# Tuning an antibody against a glycine cleavage H protein

The surface this antibody covers is built mostly from short strands and loops, with a helix at one edge. It mixes glutamates and lysines with tyrosines and small alanines. It belongs to the glycine cleavage system H protein of Hyalella azteca, and the binder is an Fv, the paired variable domains of a heavy and a light chain.

Target sequence: GRKFSDKHEWVEVSGSSGKIGITNYAQDALGDIVYAQLPELDSEFSQGDECGALESVKAASELYCPVSGRVTEVNSAAEDQPSLINKSCYDEGWLFKVELTKPEELDGLMDETAYKNFVRSLTDS

Starting Fv: VH: EVHLVESGGALVKPGGSLKLSCAASGFTFSKRLNSWVRQTPDKRLEWVATINPAGNPKYYPDSVKGQFTISRDNAKNTLYLQMSSLKSEDTAMYYCSITLRLSLYYWGQGTSVTVSS VL: DVLMTQTPLSLPVSLGDQASISCKSSQSLQSINGTNYLEWYLQKPGQSPKLLVYKGSNLKSGVPDRFSGSGSGTDFTLKISRVEAEDLGTYYCFQSLFINGAFGGGTKLEIK

The predicted pose of the binder on its target:
């Protein structure tokens, strides 16, 4: 299953690799995304580091790397057609992949149930 | 080292047209948002255009929409601003700028446009 | 469109004084992640503007730590703890949350 940060990003782990994207809540709040600045290949980040940005007609948001790692792949389809992030944020609209350097950090992220409760608390409280 | 050099500024009569250029080097031009910002004689700064890396979309404030056209040639690492129907209020120093992490991180030295009869 | 109101318009100081510049926006500049998309630029006489502070409080590399940005939402402040001669010029705030960016009117920091 996916792990989630409080910056509305998800990580899907396969072996030592993590695929990263934004949640449905985040893409909906941004509206139609028109520009994605994704990290460069081989960049290294610590958990919580600013690693890119998304921009829509009505808003901008930074990307914060949810886990420590080295960038191994960037989704060129999302760079070329940023609306893919809106259409398919959990599947085709992934952003980049990292080789995890501190996999224990995953234990501090929310599972899907915890994330749904987190989002509910932002709107209902 | 990032370099931005604007050119094409001139004295023009009202109603005239002018095309500004910004030659860029020292970074991957084709992956960056690029903008034009002008500074009027009273020292106010006004953003006037932004263009996405692929050449679309393009964005303008209402003050210049329909009057200015931003474009880029990624093969030549050059940003352009086509200005038409120039008025005295378009007199300004025009800067090109490169956006990094959504900030106007690098600025050129500017090129001066004066619209006067 | 976002209106950016900057005060004061002119700020005469003696070297060594503390200086404080205010910027207010007509709309919140805070993203869904809590990031404030407010920037400060300095234009020294005869030069182009240069980025000084981004995201409300982050200093660009090479900017002295006597500068500090603070604030959130609609109200932002730039402070200089001890003004030096190299700090003179005009300061501008800028919002980058919306693609249609907007500058404040500027604050000229000058020696009395």

All structures and binding effects here are predicted by computer rather than measured in a lab. Each mutant carries one swap and is compared with the reference, the best design up to that point. Residues are numbered sequentially along each chain, not by an antibody numbering scheme.

## Light K55N

Light K55, in CDR-L2, forms salt bridges with the target's E50 and E62. With asparagine in its place, predicted affinity decreases. The new residue cannot be placed with confidence, but a short, neutral side chain probably makes a poor substitute for a long, positive one beside these glutamates.

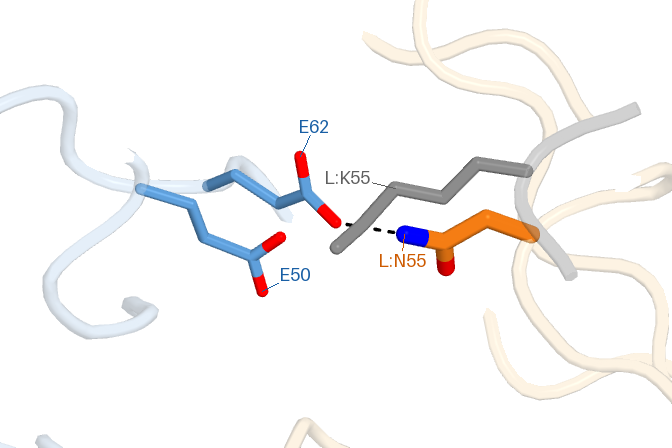
Light K55N near target E50 and E62, with the old side chain in gray, the new in orange and target residues in blue. These views use one predicted model apiece and draw its polar contacts as dashes; only those that persist from model to model count as bonds in the text.

## Heavy L102Y

Heavy L102, in CDR-H3, rests against the target's Y35 and A53. The tyrosine mutant is predicted to bind worse. Its modelled position is too uncertain to read contacts from, though the ring may simply be too bulky here.

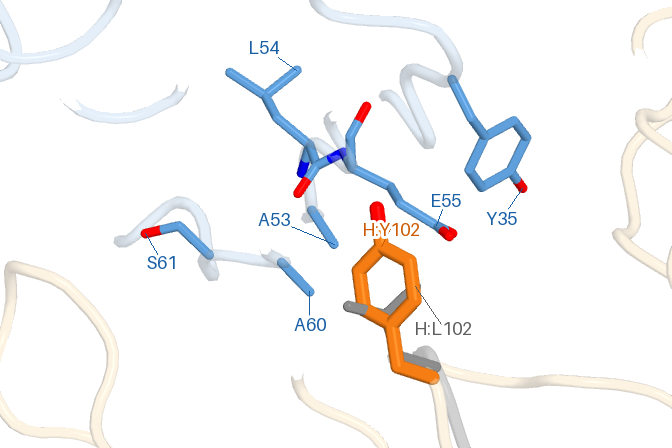
Heavy L102Y among target Y35, A53, E55 and A60.

## Light N33L

In CDR-L1, light N33 touches the target's K7 and hydrogen-bonds to its S61. Swapping in leucine increases predicted affinity by a large margin, and this mutant becomes the reference.

Leucine lies against target K7, E62 and Y64, where a ring and the carbon stems of charged side chains likely suit a nonpolar partner. Light S31 gains a hydrogen bond to target E62 and light I32 a backbone bond to target A60, while light K55 loses its bridge to E62.

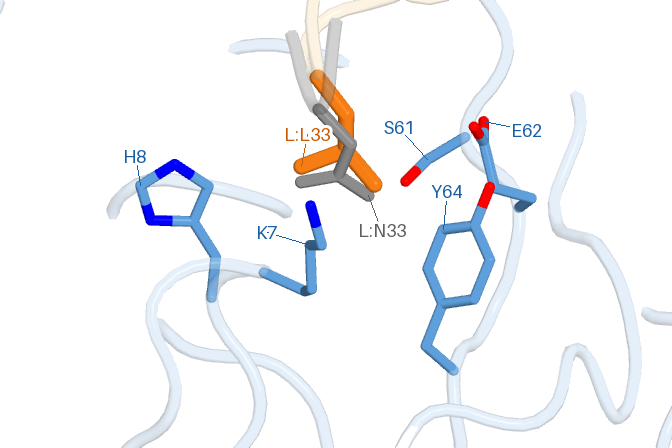
Light N33L beside target K7, S61, E62 and Y64.

## Light I99S

Light I99, in CDR-L3, leans on the target's E55 and hydrogen-bonds to it through its own backbone. The serine mutant is expected to be a much weaker binder.

Serine only grazes target E55, S56 and V57, and the bonds just gained by light S31 and I32 disappear. Isoleucine's bulk seems to help seat the light chain, and a few contacts gained elsewhere do not compensate.

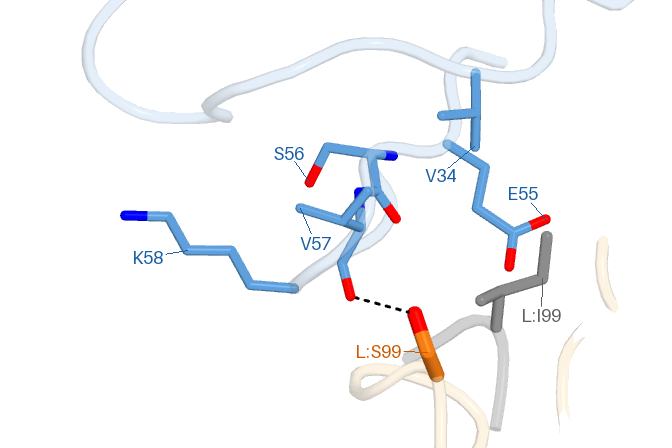
Light I99S next to target E55, S56 and V57.

## Heavy N52L

Heavy N52, in CDR-H2, hydrogen-bonds to the backbone of the target's V34. Leucine leaves predicted affinity about where it was. It settles against target V34 and Y35, apparently trading a polar bond for nonpolar contact of similar worth. The reference keeps asparagine.

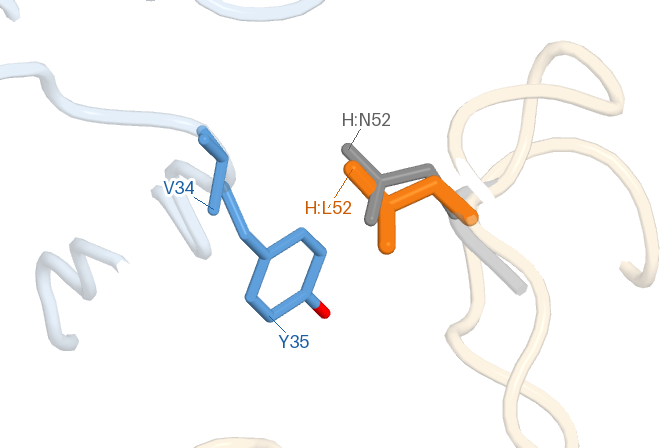
Heavy N52L with target V34 and Y35.

## Light L97I

Light L97, in CDR-L3, touches the target's A60. The isoleucine mutant is predicted to bind about equally well and is not kept. It meets the same alanine, so moving the side chain's branch point seems to matter little.

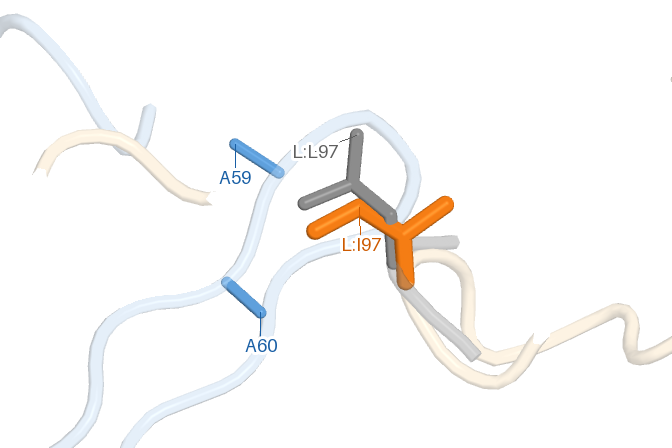
Light L97I beside target A59 and A60.

## Light S31N

Light S31, in CDR-L1, hydrogen-bonds to the target's E62. With asparagine here, predicted affinity increases, and the swap joins light N33L in the reference.

Asparagine keeps the E62 bond and adds one to the backbone of target A60, while neighboring light I32 gives up its own bond to that alanine. The longer amide probably helps by reaching both partners at once.

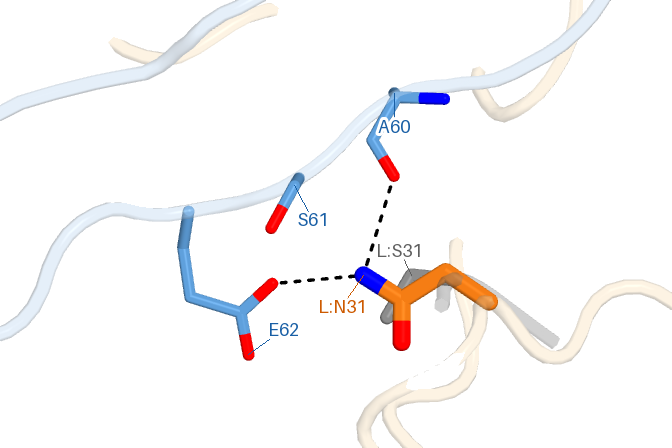
Light S31N near target A60, S61 and E62.

## Heavy L102Q

In the current reference, heavy L102 contacts the target's Y35, A53, E55 and A60. Glutamine makes no clear difference to predicted binding, so leucine stays.

Only the A53 contact remains, and heavy R32 and R101 lose polar bonds to the target. The contacts do not explain why this costs so little. Taken with the tyrosine mutant, it suggests that size matters more here than polarity.

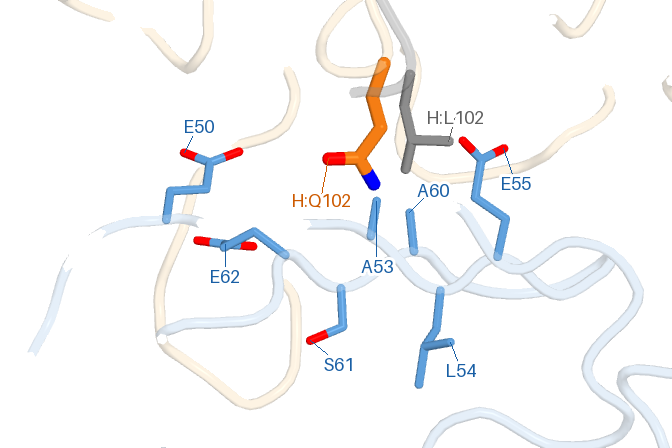
Heavy L102Q among target A53, E55 and A60.

## Heavy R32L

Heavy R32, in CDR-H1, forms a salt bridge with the target's E40. The leucine mutant is expected to be about as strong a binder and is set aside. Leucine merely brushes target Y35 and Q37, so the bridge appears dispensable, as charge pairs exposed to water often are.

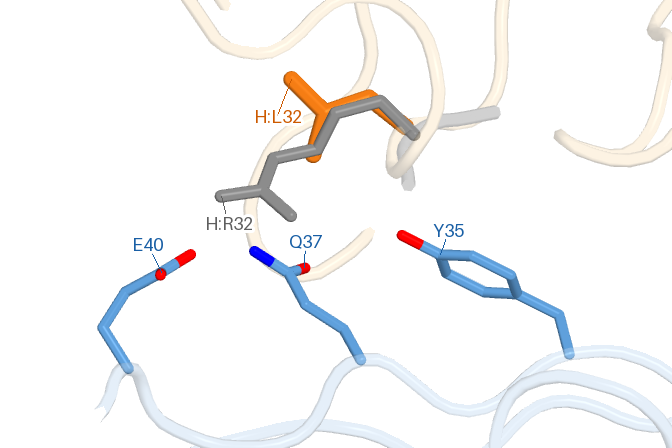
Heavy R32L near target Y35, Q37 and E40.

## Heavy L33M

Next along CDR-H1, heavy L33 sits against the target's Y35. Predicted affinity holds steady with methionine, and the reference is unchanged. Methionine meets the same ring, though heavy K31 loses a backbone bond to it. Either nonpolar side chain seems adequate.

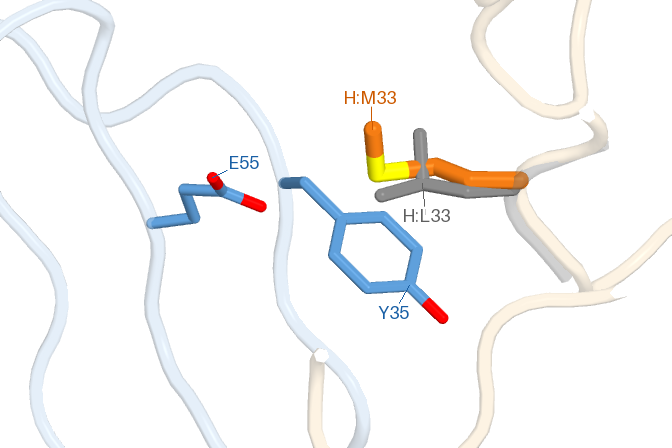
Heavy L33M with target Y35 and E55.

## Light Y37N

Light Y37, in CDR-L1, covers the target's A60 and S61 and hydrogen-bonds to both the backbone and side chain of its E62. The asparagine mutant is predicted to bind worse.

Asparagine makes only faint contact with A60, and heavy L102 loses touch with target Y35. An amide can form hydrogen bonds too, but it probably lacks the reach and breadth needed here.

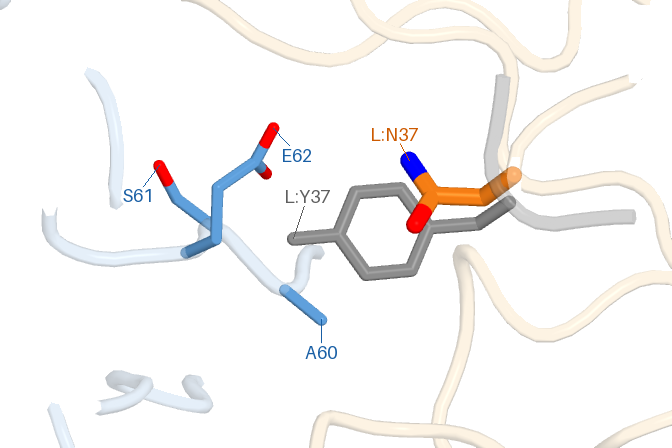
Light Y37N facing target A60, S61 and E62.

## Light I32L

Light I32, in CDR-L1, touches the target's helix at A29. Leucine brings no real change in predicted affinity and is not carried forward. It contacts target H8, A26, A29 and L30, a reminder that touching more residues need not improve a design.

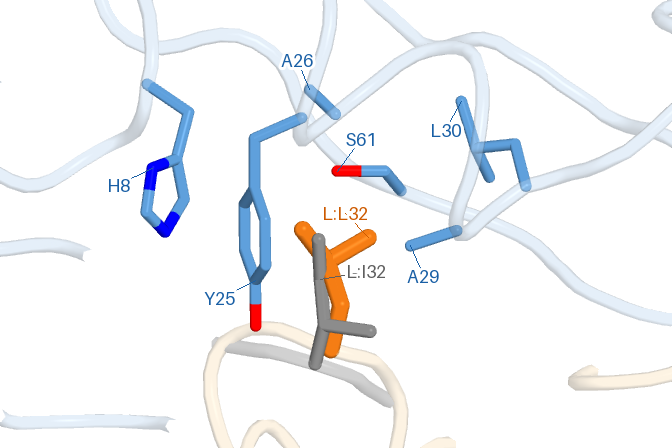
Light I32L among target H8, A26, A29 and L30.

## Light F98Q

Light F98, in CDR-L3, lies against the target's K58. The glutamine mutant is expected to be a stronger binder and takes over as the reference.

Glutamine touches target V57 as well as K58 and hydrogen-bonds to the K58 backbone. This loop likely rewards a side chain that can both lie along it and bond to it, which phenylalanine cannot do.

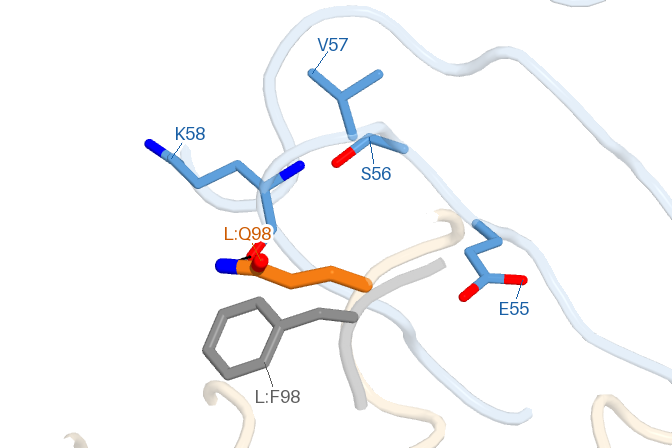
Light F98Q beside target V57 and K58.

## Light L97Y

Light L97 now touches the target's A59 and shares a backbone hydrogen bond with its A60. Predicted affinity increases with tyrosine, and the swap is kept.

Tyrosine preserves that bond and covers both alanines. Light I99 also gains contact with target V34 and S56, including a backbone bond to S56. Since isoleucine made no difference earlier, the broad ring may be what helps, perhaps by settling the whole loop.

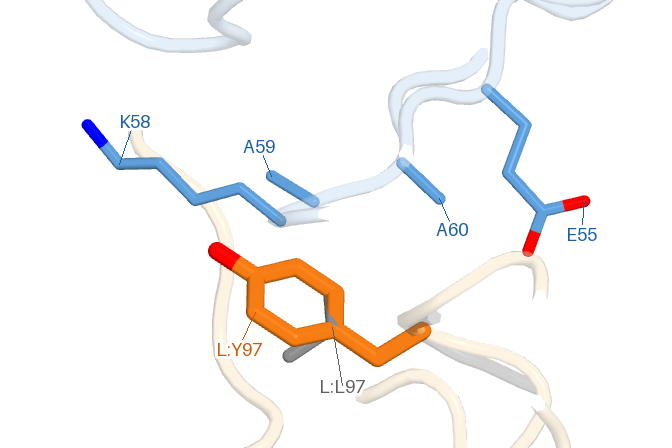
Light L97Y near target K58, A59 and A60.

## Heavy Y59W

Heavy Y59, in CDR-H2, contacts the target's V34. The tryptophan mutant is predicted to bind about the same, so tyrosine stays. The larger ring still meets only V34 and seems to find nothing more to use.

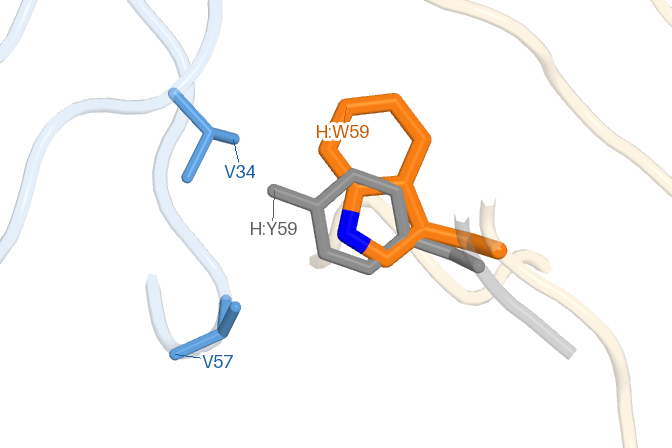
Heavy Y59W with target V34 and V57.

## The final design

The best design carries light S31N/N33L/L97Y/F98Q and the original heavy chain. It is predicted to bind far better than the start, and its interface is modelled with confidence.

Final Fv: VH: EVHLVESGGALVKPGGSLKLSCAASGFTFSKRLNSWVRQTPDKRLEWVATINPAGNPKYYPDSVKGQFTISRDNAKNTLYLQMSSLKSEDTAMYYCSITLRLSLYYWGQGTSVTVSS VL: DVLMTQTPLSLPVSLGDQASISCKSSQSLQNILGTNYLEWYLQKPGQSPKLLVYKGSNLKSGVPDRFSGSGSGTDFTLKISRVEAEDLGTYYCFQSYQINGAFGGGTKLEIK

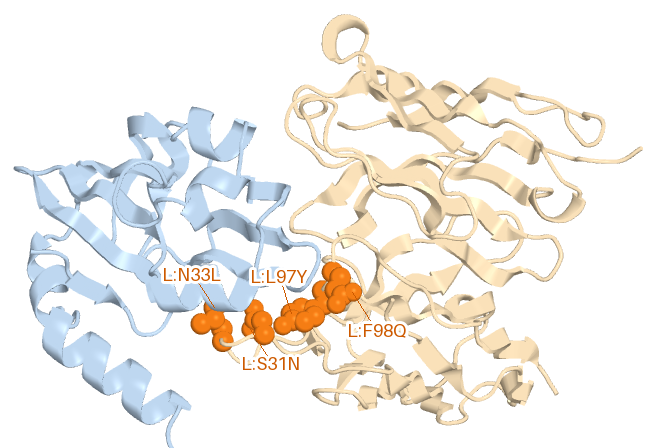
The final complex, with the target in pale blue, the binder in pale orange and side chains that differ from the start as orange spheres.

## What this target wants

The predictions favor a close fit by the light chain along the target's E55 to Y64 stretch. Light 33 does best with nonpolar leucine against target K7, E62 and Y64. Amides at light 31 and 98 bond to the target backbone at A60 and K58. Tyrosine suits light 97, over target A59 and A60, and light 37, where it also bonds to target E62. Light 99 favors isoleucine's bulk against target E55, and light 55 a positive charge near target E50.

The heavy chain covers the target's V34 and Y35 and pairs its R101, never swapped here, with target E50. It looks more forgiving, with similar predicted binding for the alternatives tried at heavy 32, 33, 52 and 59, and for glutamine at heavy 102.

The predictions argue against shrinking light I99 or Y37 to small polar residues, giving up the lysine at light 55, and putting a ring as large as tyrosine at heavy 102.